# Side-chain swaps in a minibinder against an Atg8 family protein

The target is an autophagy protein of the Atg8 ubiquitin-like family, from Rhabditida.

Target sequence: MSLPGYAPTFKERKSFEIRKRNALEILQTHPDKIPIIIERYENERHLPLIDRCKFLVPNHVTIGDLMQIIRRRLNLHHEQSFFLMINEKSIFSISTPISSVYLNERDDDGFLYIVYTSQPAFG

Starting binder sequence: PLTEEELEERRARYLANQAIAEKDPELALRLWDEFREEKRRESGREPSPQDESGDDEFARFFAERVRQ

Modelled complex:
């Protein structure tokens, strides 16, 4: 059972410098991949927790491809919908490569942070 | 399965460690390196950079070392 509000995030579990070293190690060992952190929206009530947060995706993977990956990991029914948010933005073309999103939206620690939710949130 | 109390204890430890690590990043990296070396010696394998296991174990290691 997931416990919203009590599930520590990746940034809570690891300090900036450790996260930065981790991202550098990933890029050194897998230079053709994009390091991504996928987490559930903190106030989400309907979607399950994902079983891991760190993902490496090939350069050619699109937003649409990533959504299918997440759907499979969460074992969602075909009728369930969800949205992705990156840096509090929810509007991305499904054909956009993750590598392009990474260049523009990556965190200073070297990871691209992606949040999934059943309802879009605007802040 | 972790209780609400156990999850809150873990989160409190992570946040306390983070406060120390933000003020002393070199200490944080040194302790991280020491932890990974101990795990390597115990397992006999190189740790994967994708490995997410052991966050609570590291947090306990960190807290113990800064207490000394």
């Amino acid at each position: 059972m997931s416990l919203p509000g009590y599930a520590p995030t990746f940034k809570e579990r690891k300090s900036f410098e450790i996260r930065k070293r981790n991202a550098l190690e990933i890029l050194q060992t897998h230079p053709d991949k994009i390091p991504i952190i996928i987490e559930r929206y903190e106030n989400e009530r309907h979607l399950p927790l994902i079983d891991r947060c760190k993902f490496l995706v090939p350069n050619h993977v699109t937003i649409g491809d990533l959504m299918q990956i997440i759907r499979r990991r969460l074992n969602l029914h075909h009728e369930q919908s969800f949205f992705l948010m990156i840096n509090e933005k929810s509007i991305f073309s499904i054909s956009t490569p993750i590598s392009s999103v990474y260049l523009n939206e990556r965190d200073d620690d070297g990871f691209l942070y992606i949040v999934y939710t059943s309802q879009p949130a605007f802040g | 399965p972790l209780t609400e109390e156990e999850l809150e204890e873990r989160r409190a430890r992570y946040l306390a460690n983070q406060a120390i690590a933000e003020k002393d990043p070199e200490l944080a990296l040194r302790l991280w390196d020491e932890f990974r070396e101990e795990k390597r010696r115990e397992s006999g394998r190189e740790p994967s950079p994708q490995d997410e296991s052991g966050d609570d174990e590291f947090a306990r290691f960190f807290a113990e070392r800064v207490r000394q």

All structures and binding outcomes described here are computed predictions, not experimental measurements.

## Trial 1: Trp32 to Asp, Asp33 to Tyr

The binder with Trp32 to Asp and Asp33 to Tyr is predicted to greatly underperform the current lead, the starting design. In the lead's second helix, Trp32 rests against target Ile18 and Asp33 forms a salt bridge with target Arg21. The variant cannot be placed reliably on the target, plausibly because it gives up both a nonpolar surface and a charge pair.

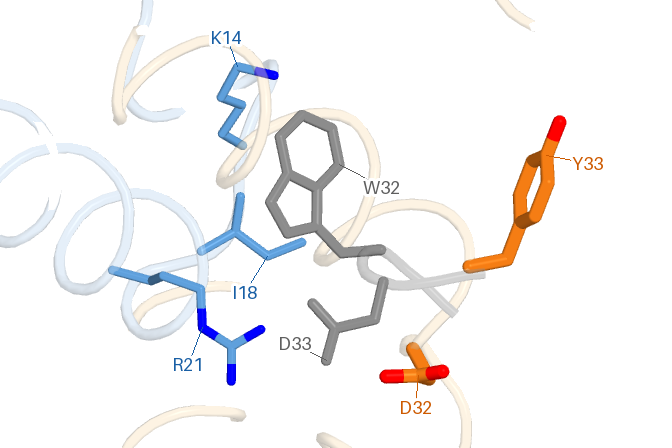
Trp32 to Asp and Asp33 to Tyr overlaid on the lead's pose, with old side chains gray, new ones orange, and target Lys14, Ile18 and Arg21 blue. The close-ups each come from a single predicted structure, whose polar contacts are dashed; only those that persist from model to model count as bonds in the text.

## Trial 2: Ala21 to Ser, Pro25 to Asn

For Ala21 to Ser with Pro25 to Asn, predicted binding is far lower. Binder Ala21 only grazes target Ser15, while Pro25, in the binder's second helix, lies against target Glu17. No dependable complex emerges. Proline's rigidity may help set that helix, but neither swap is tested alone.

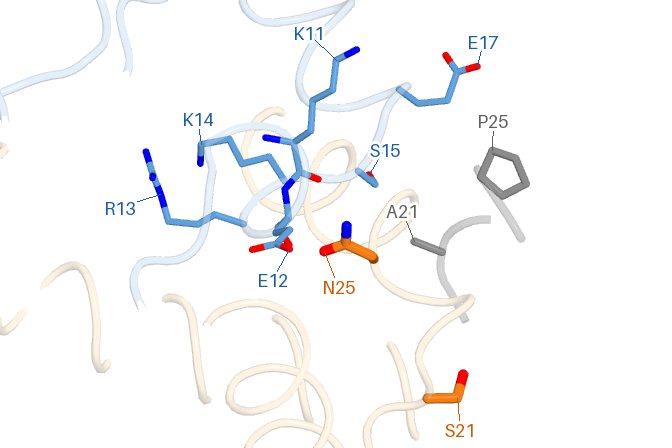
Pro25 to Asn and Ala21 to Ser overlaid on the lead's pose, near target Ser15 and Glu17.

## Trial 3: Leu7 to Ala, Trp32 to Glu, Gln50 to Met

The modelled complex bearing Leu7 to Ala, Trp32 to Glu and Gln50 to Met is likely much looser than the current lead's. Beforehand, binder Leu7 touches target Tyr6, binder Trp32 covers target Ile18, and binder Gln50 hydrogen-bonds to target His30 and touches Leu56. The variant's position is too uncertain to show which change matters.

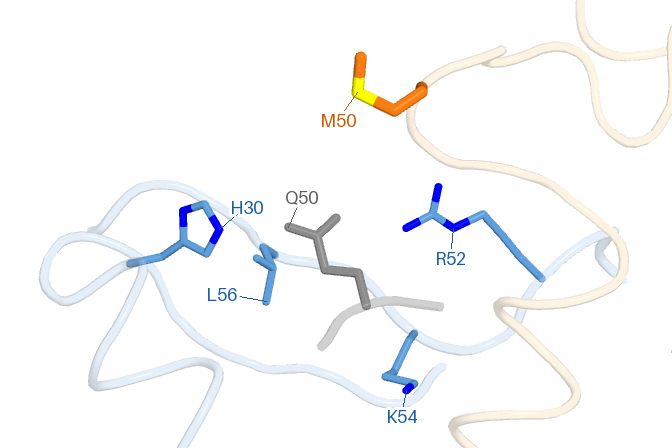
Gln50 to Met overlaid on the lead's pose, near target His30, Lys54 and Leu56.

## Trial 4: Asp33 to Trp, Pro49 to Met, Gln50 to Trp

With Asp33 to Trp, Pro49 to Met and Gln50 to Trp in place, the target is predicted to be engaged worse than by the current lead. Binder Trp33 merely brushes target Arg21 and Glu25, forfeiting the salt bridge. In the binder's loop, Met49 keeps the backbone hydrogen bond to target Lys54 but loses that to Asn22, and Trp50 lies on target Ile26, Lys54 and Leu56 without bonding to His30. The lost polar contacts may outweigh the added packing.

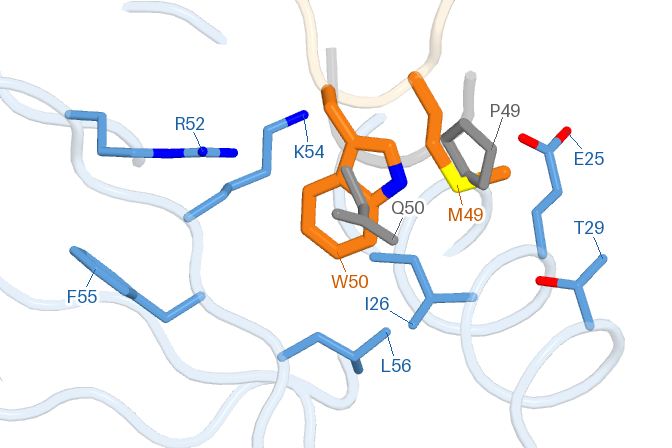
Pro49 to Met and Gln50 to Trp beside target Glu25, Ile26, Lys54 and Leu56.

## Trial 5: Leu29 to Tyr, Phe58 to Met

Swapping Leu29 to Tyr and Phe58 to Met makes predicted binding far worse. Binder Leu29 nestles among target Glu17, Ile18 and Arg21, and Phe58 reaches the same isoleucine from the binder's third helix. The variant finds no convincing placement, suggesting that this nonpolar cluster depends on side-chain shape.

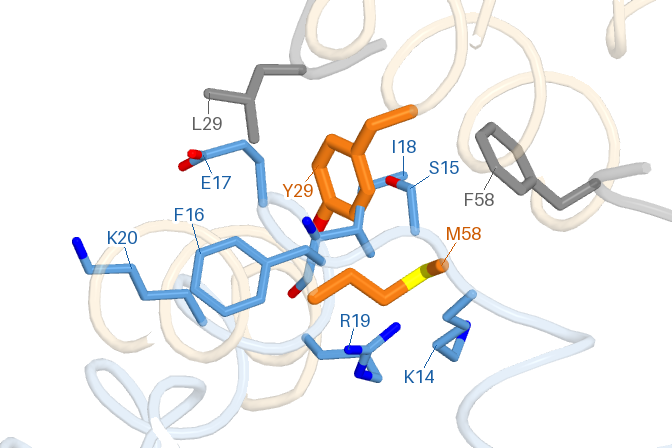
Leu29 to Tyr and Phe58 to Met overlaid on the lead's pose, around target Glu17 and Ile18.

## Trial 6: Trp32 to Glu

The binder with Trp32 to Glu alone is predicted to fall far short of the current lead. A charged carboxylate replaces the broad ring covering target Ile18, and no reliable binding mode remains. An acid probably suits this nonpolar patch poorly, which could also suffice to explain trials 1 and 3.

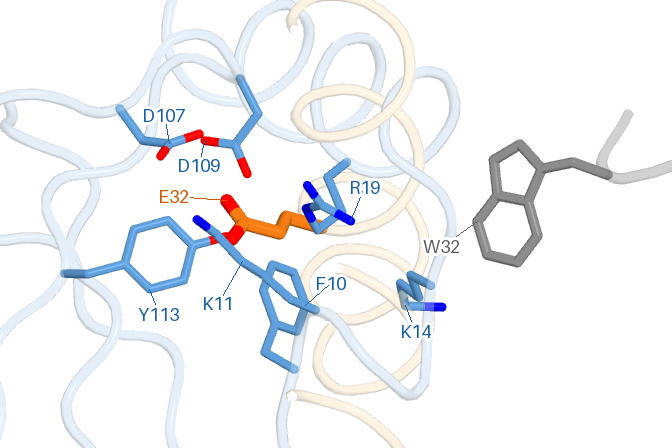
Trp32 to Glu overlaid on the lead's pose, with target Phe10, Lys11, Lys14 and Arg19.

## Trial 7: Glu8 to Phe, Arg11 to Val, Glu22 to Asp

For Glu8 to Phe, Arg11 to Val and Glu22 to Asp, computed binding is far lower. In the lead's first helix, Glu8 touches target Tyr6, Arg11 pairs with target Glu12, and Glu22 has no persistent partner. Valine cannot form that salt bridge, a possible cause, though the variant yields no trustworthy structure.

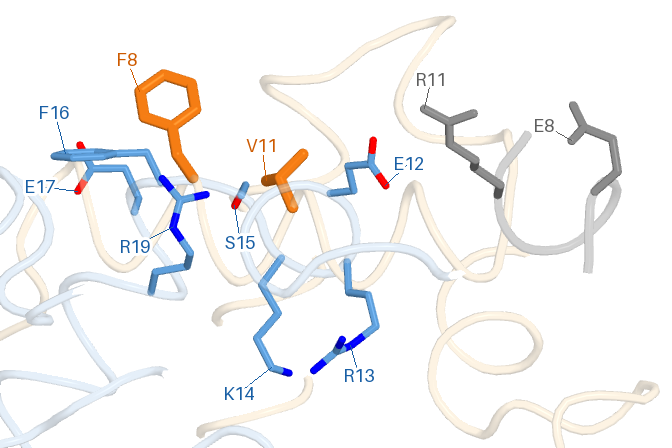
Arg11 to Val and Glu8 to Phe overlaid on the lead's pose, with target Glu12 and Arg13.

## Trial 8: Asp55 to Glu

The modelled complex bearing Asp55 to Glu is likely looser than the current lead's. Asp55, in the binder's third helix, forms salt bridges with target Arg13 and Lys14. Glutamate touches both but bridges only to Arg13. Since the charge is unchanged, the extra methylene presumably carries the carboxylate out of position.

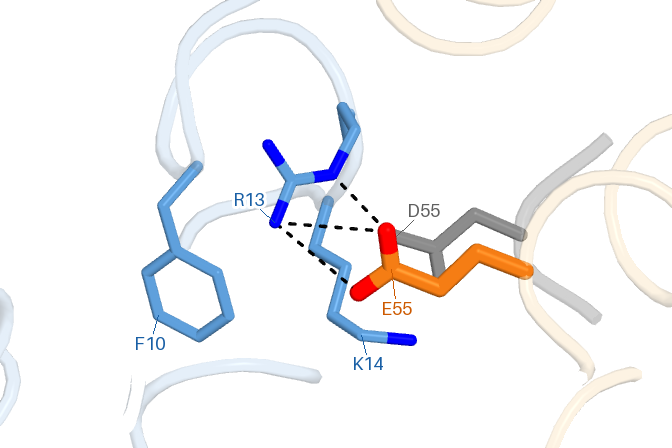
Asp55 to Glu beside target Phe10, Arg13 and Lys14.

## Trial 9: Glu4 to Asp

With Glu4 to Asp in place, predicted engagement is about as good as the current lead's. Neither acid makes lasting target contact from this first-helix position. Binder Arg11 gains a hydrogen bond to target Tyr6 without evident benefit, and the starting design remains the lead.

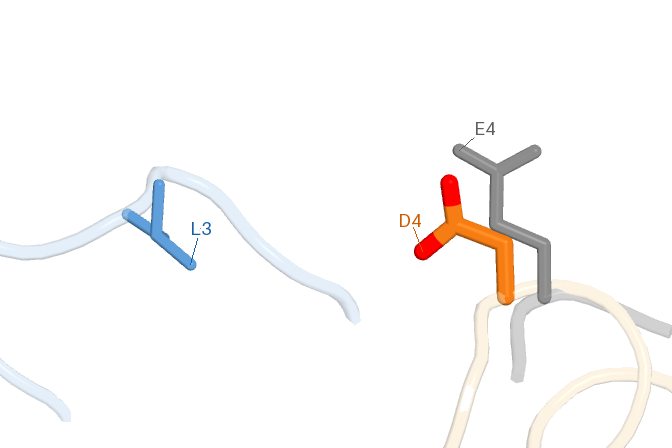
Glu4 to Asp, with target Leu3.

## Trial 10: Glu8 to Ala, Gln50 to Thr

Swapping Glu8 to Ala and Gln50 to Thr makes predicted binding better. Binder Ala8 gives up the contact with target Tyr6. Binder Thr50 hydrogen-bonds to target Arg52 instead of His30 and lies along the strand residues Lys54, Phe55 and Leu56. Binder Arg11 gains a hydrogen bond to target Tyr6, while binder Pro49 gains contact with target Leu56 and loses its backbone bond to Asn22. A closer fit to the strand may explain the gain, although neither swap is isolated. Both are carried forward.

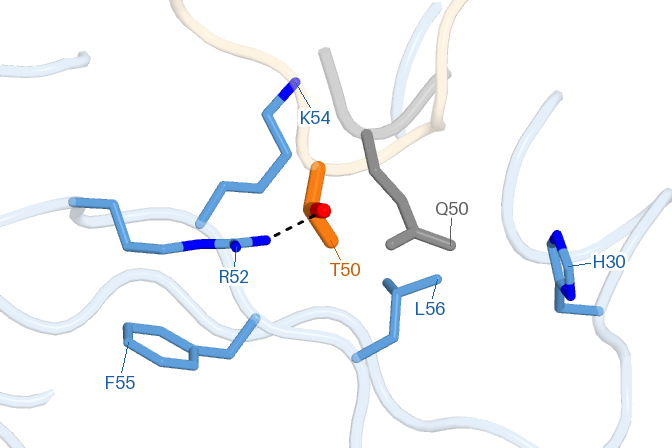
Gln50 to Thr beside target His30, Arg52, Lys54, Phe55 and Leu56.

## Trial 11: Thr50 to Met

The binder with Thr50 to Met is predicted to outbind the current lead. Methionine lacks threonine's hydrogen-bonding hydroxyl but keeps the strand contacts and also reaches target Ile26, so its flexible, nonpolar chain probably fills this site better. Backbone hydrogen bonds form from binder Pro49 to target Asn22 and from binder Asp51 to target Lys54, though binder Glu52 loses a salt bridge to target Arg13. The swap is kept. In trial 3, Trp32 to Glu likely masked any benefit of this methionine.

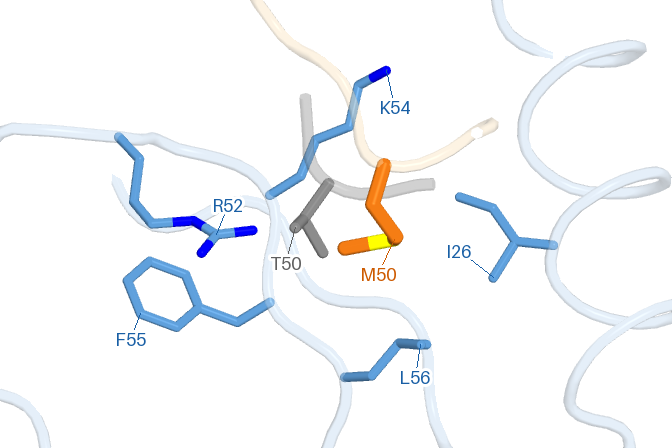
Thr50 to Met beside target Ile26, Lys54, Phe55 and Leu56.

## Trial 12: Gln18 to Asn, Pro47 to Ile, Gly54 to Ala

For Gln18 to Asn, Pro47 to Ile and Gly54 to Ala, predicted binding is higher. In the binder's first helix, Asn18 keeps hydrogen bonds to the backbone of target Lys11 and Glu12 and adds that of Ser15. Binder Glu22 now touches target Ser15 and bonds to the Phe16 backbone, and binder Ala28 meets target Ile18, while binder Pro49 loses its bond to target Asn22. The shorter amide may let the helix settle closer, but the loop swaps could contribute despite lacking stable contacts. All three join the lead.

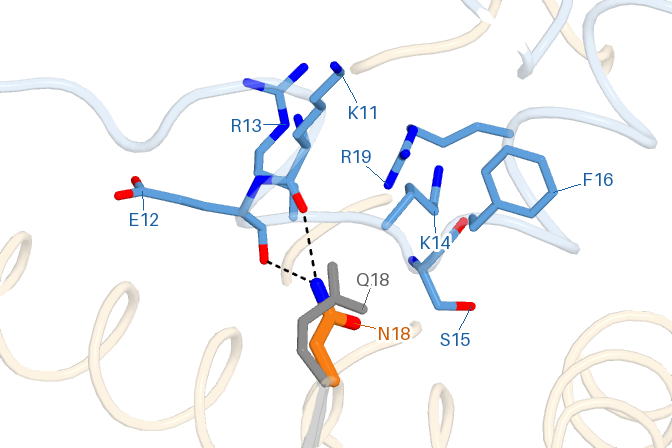
Gln18 to Asn beside target Lys11, Glu12, Ser15 and Phe16.

## Trial 13: Asp24 to Asn, Glu46 to Ala, Met50 to Phe

The modelled complex bearing Asp24 to Asn, Glu46 to Ala and Met50 to Phe is likely looser than the current lead's. Binder Phe50 retains target Lys54 and Leu56 but loses Ile26, Phe55 and a backbone bond to Arg52. Binder Asp51 also loses its backbone bond to target Lys54. The rigid ring may fit poorly. The other swaps, at loop sites without regular contact, remove negative charge and could also matter, as binder Arg36 now approaches the like-charged target Arg21.

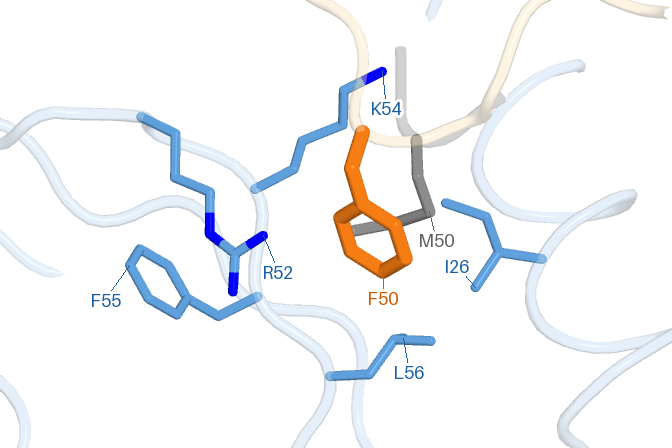
Met50 to Phe beside target Ile26, Arg52, Lys54, Phe55 and Leu56.

## Trial 14: Pro49 to Gly

With Pro49 to Gly in place, the target is predicted to be engaged about as well as by the current lead. Glycine loses the ring's contacts with target Asn22, Glu25 and Ile26 but preserves the backbone hydrogen bond to Lys54. The main chain seems to matter more than the side chain here. The lead keeps proline.

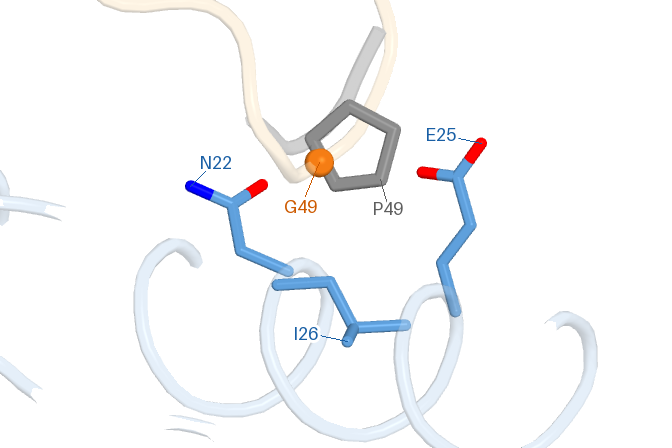
Pro49 to Gly beside target Asn22, Glu25 and Ile26.

## Trial 15: Tyr14 to Arg, Asn18 to Tyr, Ala28 to Phe

Swapping Tyr14 to Arg, Asn18 to Tyr and Ala28 to Phe makes predicted binding far worse. Binder Tyr14 had lain across target Pro8, Glu12 and Arg13, binder Asn18 had gripped the target backbone, and binder Ala28 had abutted target Ile18. The variant's placement is unresolved. Crowding at close-fitting sites and positive charge near target Arg13 are both possible causes.

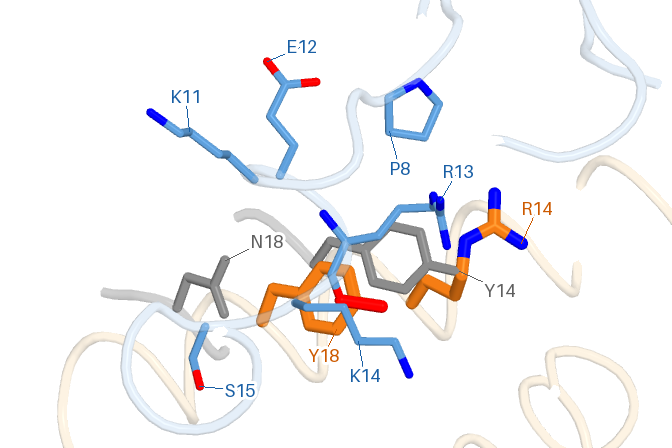
Asn18 to Tyr and Tyr14 to Arg, with target Pro8, Glu12, Arg13 and Ser15.

## Trial 16: Tyr14 to Trp

The binder with Tyr14 to Trp is predicted to underperform the current lead. Tryptophan still meets target Pro8 and Arg13 but not Glu12, and binder Asn18 loses its bond to that glutamate's backbone. Binder Glu22 and Asp55 gain salt bridges to target Arg19 and Lys54, respectively, while binder Glu52 loses its bridge to target Arg13. The larger ring may shift the first helix.

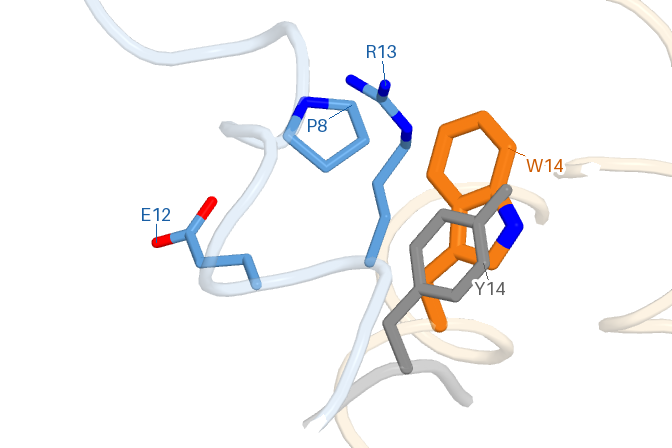
Tyr14 to Trp beside target Pro8, Glu12 and Arg13.

## Trial 17: Asp51 to Glu, Glu52 to Trp

For Asp51 to Glu with Glu52 to Trp, computed binding is far lower. In the lead's loop, Asp51 bonds through its backbone to target Lys54. Binder Glu52 pairs with target Arg13 and Arg52 and hydrogen-bonds to the backbone of Cys53 and Lys54. The variant has no credible bound arrangement. Losing that carboxylate is the likelier cause, though the swaps are not separated.

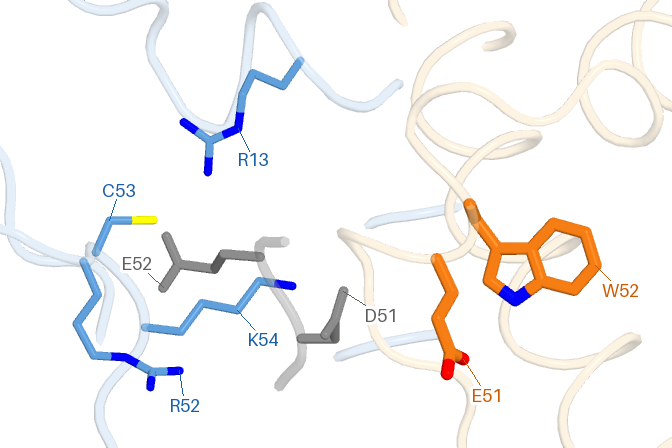
Glu52 to Trp and Asp51 to Glu overlaid on the lead's pose, near target Arg13, Arg52, Cys53 and Lys54.

## The final design and what the predictions favor

The best design is the lead from trial 12, carrying Glu8 to Ala, Gln18 to Asn, Pro47 to Ile, Gln50 to Met and Gly54 to Ala. It is predicted to bind far better than the start, with a confidently modelled interface.

Final sequence: PLTEEELAERRARYLANNAIAEKDPELALRLWDEFREEKRRESGREISPMDESADDEFARFFAERVRQ

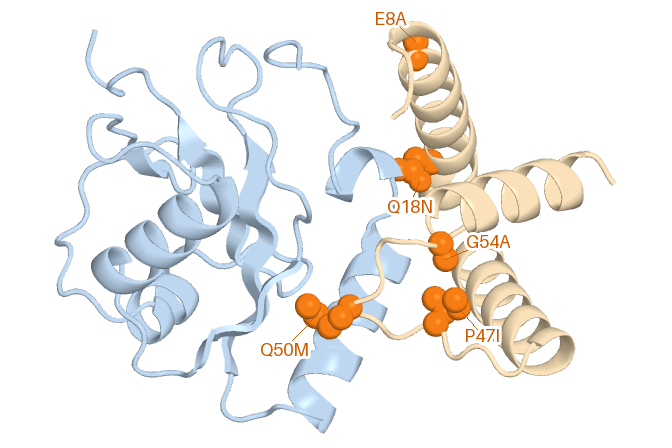
The final complex, with the target pale blue, the binder pale orange and side chains that differ from the start as orange spheres.

The predictions favor nonpolar cover for target Ile18, from binder Trp32 together with Ala28, Leu29 and Phe58. On the binder's first helix, they prefer tyrosine to tryptophan at position 14 and, less certainly, a short amide at 18. In its loop, methionine at 50 best spans target Ile26 and the neighbouring strand, while position 49 appears to need mainly its backbone.

They also favor matched charges: binder Asp55 and Glu52 facing target Arg13, Lys14 and Arg52, binder Asp33 facing target Arg21, and binder Arg11 and Arg36 facing target Glu12 and Glu25. Single swaps argue against an acid at binder position 32 or a longer acid at 55. Combined swaps suggest also avoiding bulky aromatics at 18, 28, 29, 33, 50 and 52.